# Mutating a minibinder against a bacterial putative hydrolase

The target is a bacterial putative hydrolase or acyltransferase of the alpha/beta superfamily.

Target sequence: MFFLHGLDSSSKGTKGRWFARHFPEMCIPDFQGDLTTRISALEALCRGCNKLVLVGSSFGGLMATCFAMRHPNRCQSLVLLAPALNFPEFSPPEEKIAVPTSLCIGRQDTVTPPDKVLPLAQQTFSKLQIFSYDDDHMLHNSFEELDWDKLLHKK

Starting minibinder: MNFKEMIDYLDNEDDNDDDDEKAKKFLSSEEALRIVVRASKGESFSLIAFRVKRFTEKVARKLNLSKEEAEEVKRKGERVLEEYRRNQ

All structures and outcomes described here are computed predictions, and none is an experimental measurement.

## L47N

Binder L47, on helix 4, sits against target L7, D34, F59 and F87, and this mutant replaces it with asparagine. Predicted binding is sharply reduced, and the binder cannot be placed reliably. The two side chains are similar in size, so the likely problem is burying an amide in a mostly hydrophobic patch.

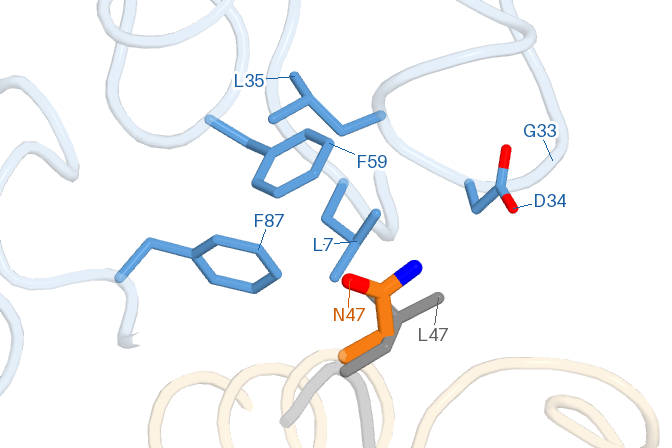
L47N, with the old side chain in gray, the new one in orange, and target residues including L7, D34, F59 and F87 in blue. In every panel, a dashed line is a polar contact in that particular model; only those that persist from model to model count as bonds in the text.

## F50L

One turn along, F50L changes the ring that contacts target L7, A84, F87 and V111. The modelled interaction gets weaker, with no dependable pose. Leucine is still hydrophobic, but probably too small to span the same surface.

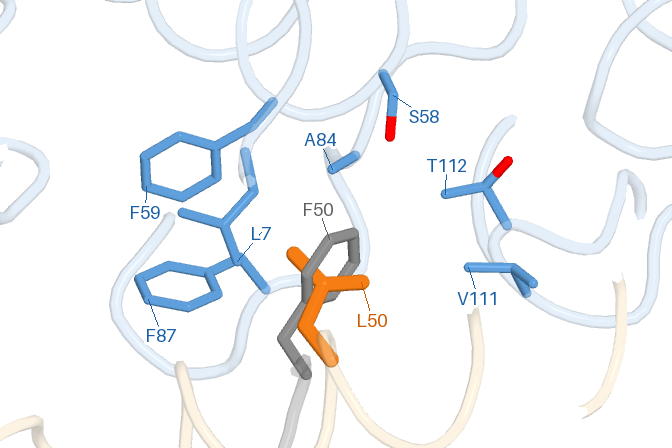
F50L among target residues including L7, F59, A84, F87 and V111.

## R61L

Farther down helix 4, binder R61 forms a salt bridge with target D136 and both touches and hydrogen-bonds to H140. Substituting leucine is computed to be unfavorable. No trustworthy pose emerges, though a short, nonpolar side chain may suit these polar neighbors poorly.

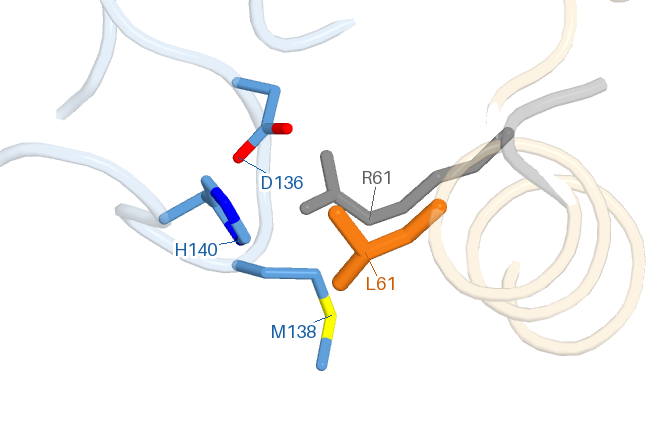
R61L beside target D136, M138 and H140.

## E57F

Binder E57, also on helix 4, touches target V111 and lies near the acidic D136. With phenylalanine here, predicted binding is improved, and this mutant replaces the start as the best design so far.

The ring contacts target V111, D136, H137 and M138. Binder S46 gains target E89 and binder F50 gains F59 and T112, while binder R54 loses H137. Added packing and relief of charge repulsion may both contribute; this mutation does not separate them.

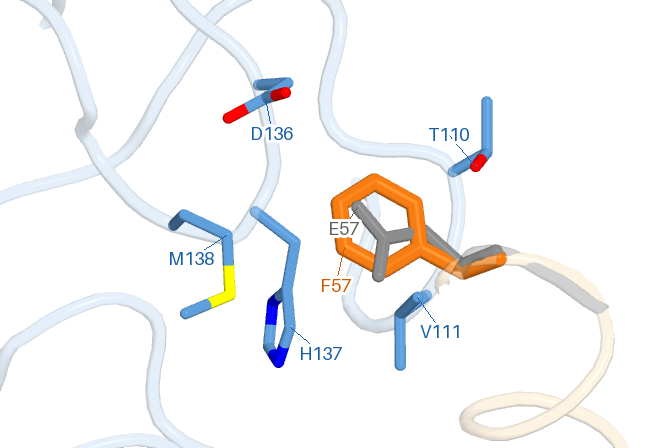
E57F with target T110, V111, D136, H137 and M138.

## S46M

S46M puts methionine in place of a helix 4 serine lying against target F87, P88 and E89. The mutant is expected to be a much weaker binder, and its placement is uncertain. The helix may pass too close to this target loop to admit a long side chain.

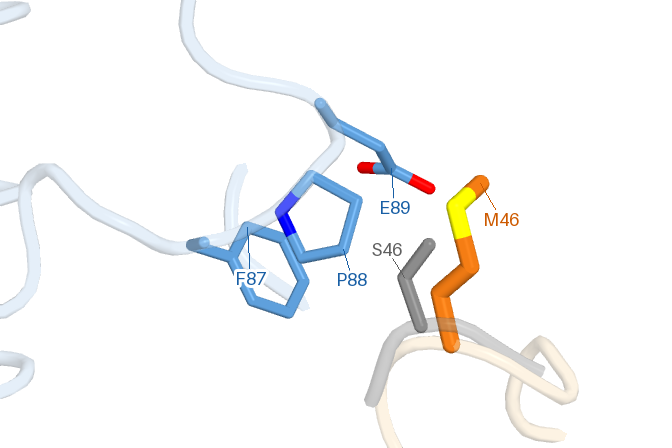
S46M next to target F87, P88 and E89.

## K53E

Binder K53, on helix 4, rests on target V111 and hydrogen-bonds to its backbone. Reversing the charge with glutamate reduces predicted binding. E53 only grazes target T110 and V111. A carboxylate cannot donate that hydrogen bond and may be unwelcome near backbone oxygens.

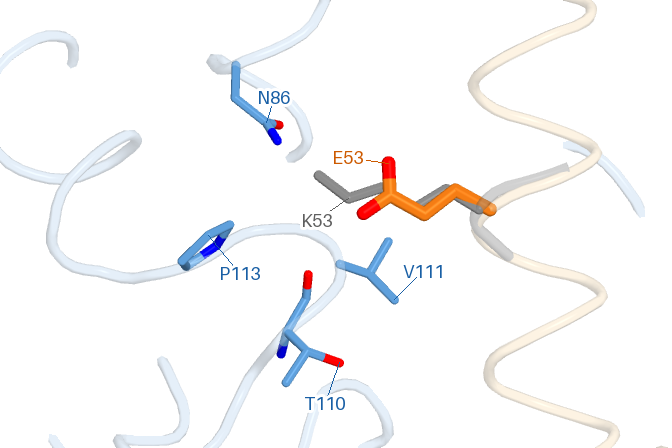
K53E with target N86, T110, V111 and P113.

## D11N

On helix 1, D11N neutralizes an aspartate that has no persistent contact with the target. The mutation is computed to be favorable and is carried forward with E57F. N11 just brushes target D8, which explains little by itself, but removing a negative charge near that aspartate plausibly eases repulsion.

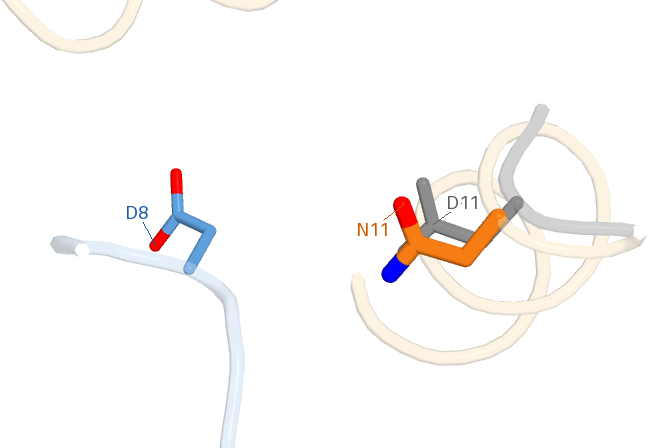
D11N near target D8.

## R61Y with E57F and D11N

Binder R61 now touches target M138 and H140, keeping its hydrogen bond to H140 and its salt bridge to D136. With tyrosine in its place, the modelled interaction gets much weaker. Losing those polar contacts could matter in this design, but there is no reliable structure to check that against.

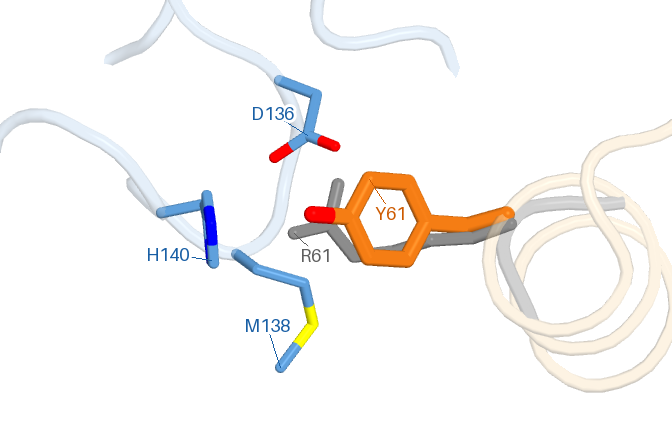
R61Y laid onto the earlier design's pose, with target D136, M138 and H140.

## E43F

Binder E43 lies in the loop before helix 4 and makes no lasting target contact. Changing it to phenylalanine improves predicted binding, so the best design so far now carries E57F, D11N and E43F.

F43 lies against target G33, while binder R61 loses its hydrogen bond to H140. Glycine leaves the backbone accessible, which probably gives the ring a surface to cover. Shedding another negative charge may also help.

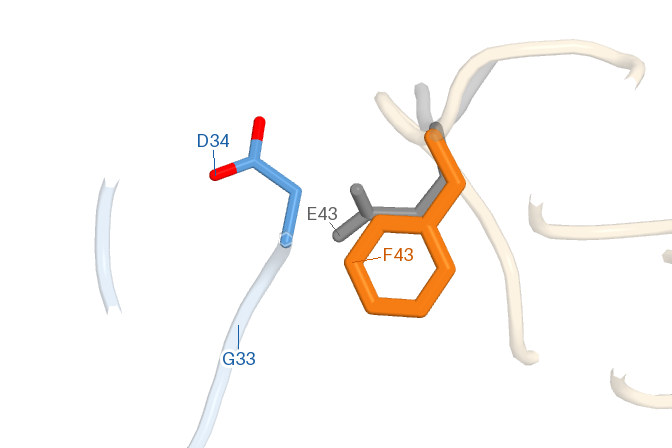
E43F beside target G33 and D34.

## K58Y

K58Y replaces a helix 4 lysine that scarcely reaches target M138. Predicted binding is reduced. Yet Y58 settles against M138, and binder F50 picks up target T112, so the contacts do not explain the loss.

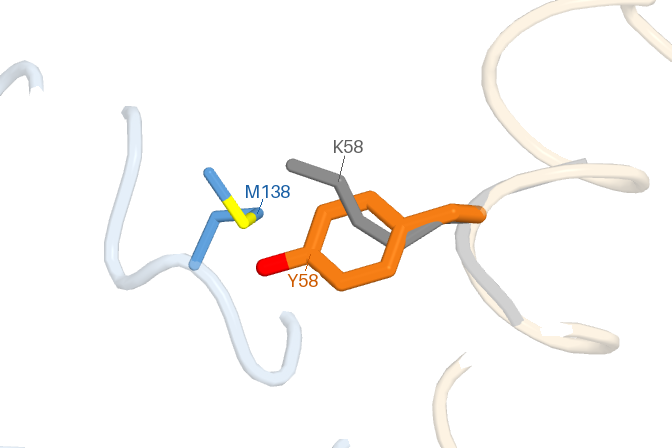
K58Y with target M138.

## R61Y with E57F, D11N and E43F

R61Y returns in a design where the arginine pairs with target D136 and touches M138 and H140. This time predicted binding is essentially unchanged, and arginine is retained.

Y61 contacts only H140, and binder F50 gains target T112. The salt bridge thus looks dispensable here. Perhaps F43 supports the interface enough to tolerate the mutation, or the arginine contributes less without its hydrogen bond.

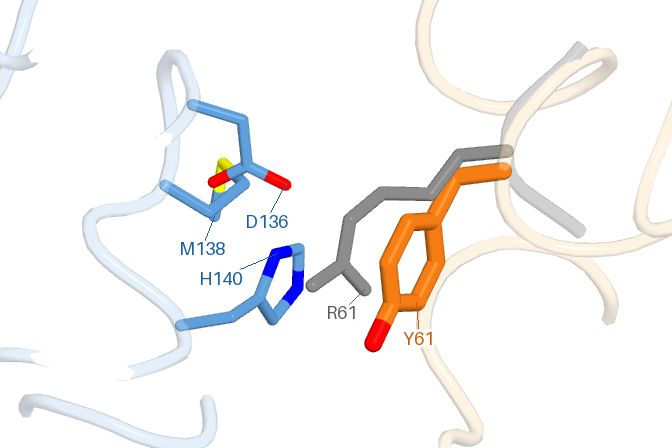
R61Y near target D136, M138 and H140.

## R51L

Binder R51, on helix 4, lies against target D8 and forms a salt bridge with it. Leucine here is computed to be highly unfavorable.

L51 touches target L7 instead, and binder I7 loses contact with D8. Binder R54 and K58 both form salt bridges to D8, and R54 hydrogen-bonds to target H137. These do not compensate, which suggests that the position of the positive charge matters.

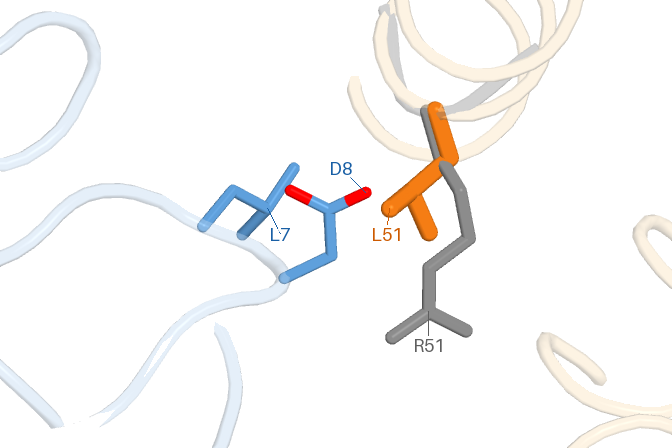
R51L with target L7 and D8.

## I7L

On helix 1, I7L swaps an isoleucine touching target D8 for its isomer. The modelled interaction stays about the same, and the mutation is not kept. The leucine also reaches D8, so this contact seems indifferent to side-chain branching.

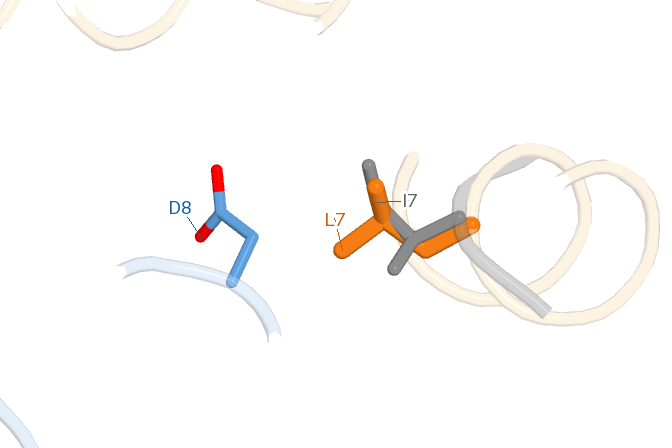
Binder mutation I7L beside target D8.

## K53R

K53R keeps the charge of the lysine that touches target V111 and bonds to its backbone. Predicted binding is effectively unchanged, and lysine stays. R53 has no consistent target contact, so the hydrogen bond appears inessential. The K53E penalty more likely comes from the charge reversal.

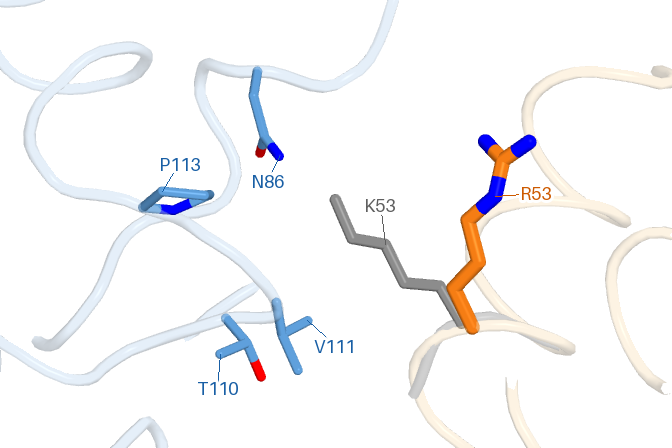
K53R with target N86, T110, V111 and P113.

## R61K

R61K shortens the basic side chain that contacts target D136, M138 and H140. The mutant is expected to bind about as well as the best design so far and is not adopted. K61 loses H140 but preserves the D136 salt bridge and the M138 contact, apparently an adequate substitute.

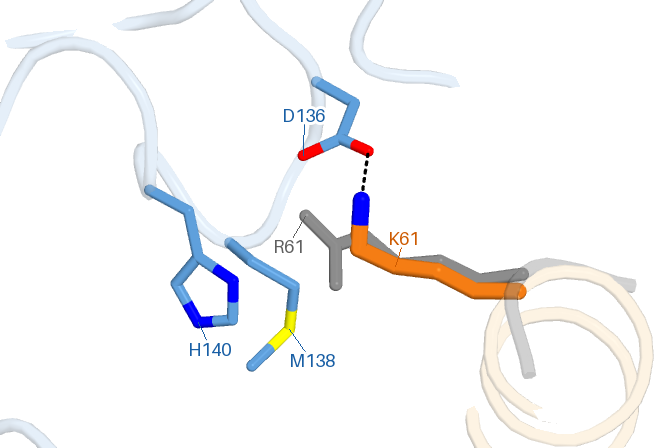
R61K beside target D136, M138 and H140.

## R51V

Valine now replaces binder R51, the salt-bridge partner of target D8. Predicted binding falls steeply, and no well-defined complex results. As with leucine, the missing charge is the likely cause, perhaps compounded by valine's poor fit in helices.

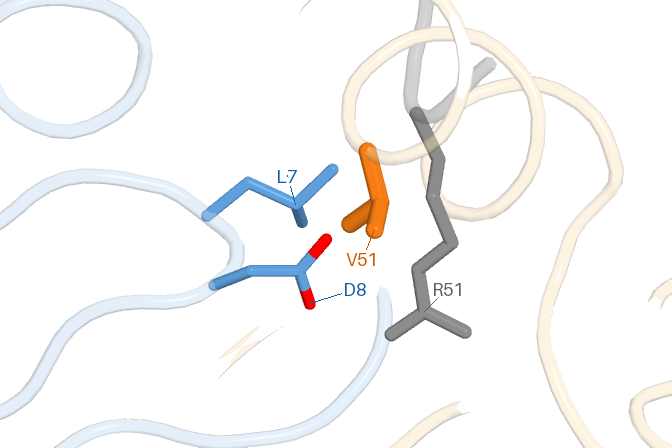
R51V laid onto the earlier design's pose, with target L7 and D8.

## L47P

L47P introduces proline where the binder's leucine meets target L7, D34, F59 and F87. The modelled interaction becomes far weaker, without a credible pose. Like asparagine, proline probably fails to fill the hydrophobic patch, and it may also distort helix 4.

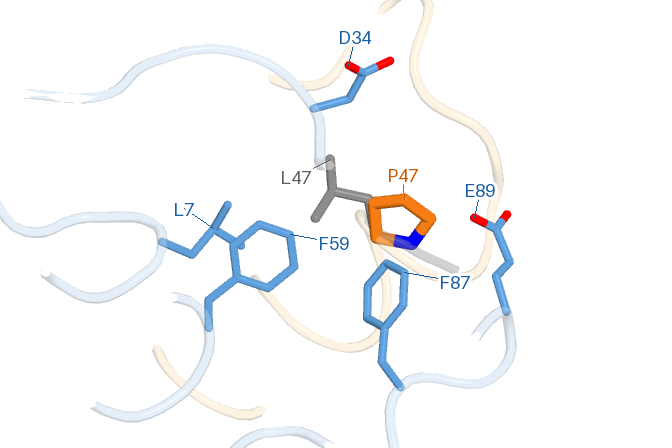
L47P among target L7, D34, F59, F87 and E89.

## R51N

R51N offers target D8 a neutral amide in place of its arginine partner. This mutant is expected to be a much weaker binder. N51 touches target L7 and binder F50 gains T112, but binder I7 leaves D8. Binder N11 also loses the hydrogen bond it makes to the D8 backbone in the best design so far. Polarity alone seems insufficient: all three replacements lack arginine's reach and charge.

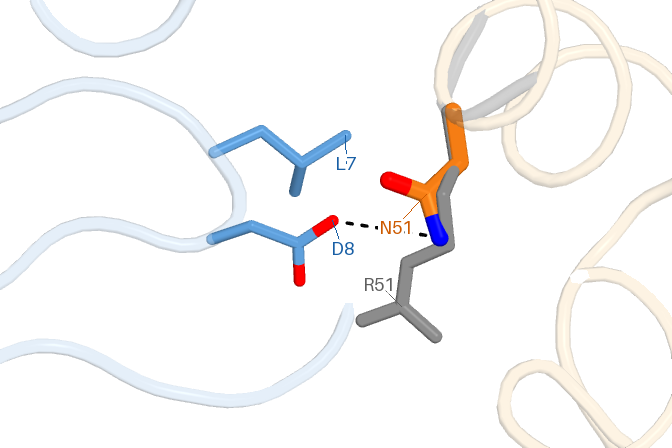
R51N with target L7 and D8.

## D11N, E43F and E57F together

The best design overall carries these three mutations, and its predicted binding is greatly improved over the start.

Final sequence: MNFKEMIDYLNNEDDNDDDDEKAKKFLSSEEALRIVVRASKGFSFSLIAFRVKRFTFKVARKLNLSKEEAEEVKRKGERVLEEYRRNQ

Its interface is modelled with confidence and runs mainly along helix 4. Helix 1 adds contacts to target D8, and binder loop residues E13 and S44 hydrogen-bond to target T14 and E89, respectively.

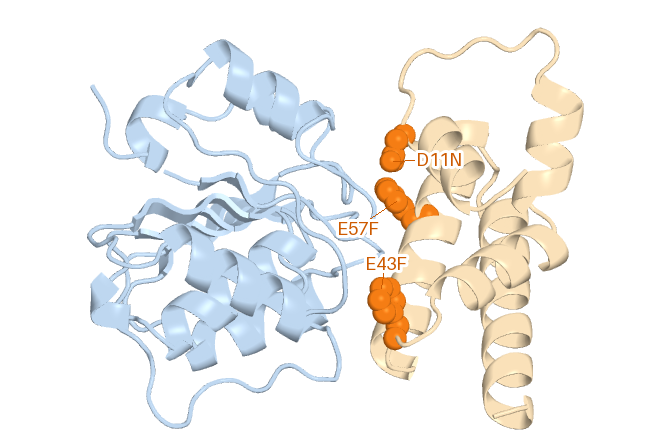
The final complex, with the target in pale blue, the binder in pale orange, and side chains that differ from the start as orange spheres.

## What this target wants from a binder

The predictions favor a helix that presents leucine at 47 and phenylalanine at 50 to the hydrophobic surface around target L7, F59 and F87. Beside them, they favor a small residue at 46 and arginine at 51 to pair with target D8. Phenylalanine is preferred to glutamate at binder 57, against target V111 and D136 through M138, and at binder 43, against G33. Asparagine is preferred to aspartate at binder 11.

Either lysine or arginine serves at binder 53 and 61, whereas tyrosine at 61 is tolerated only with F43 present. The predictions argue against acidic residues at 11, 43, 53 and 57, methionine at 46, asparagine or proline at 47, leucine at 50 or 61, tyrosine at 58, and short neutral side chains at 51.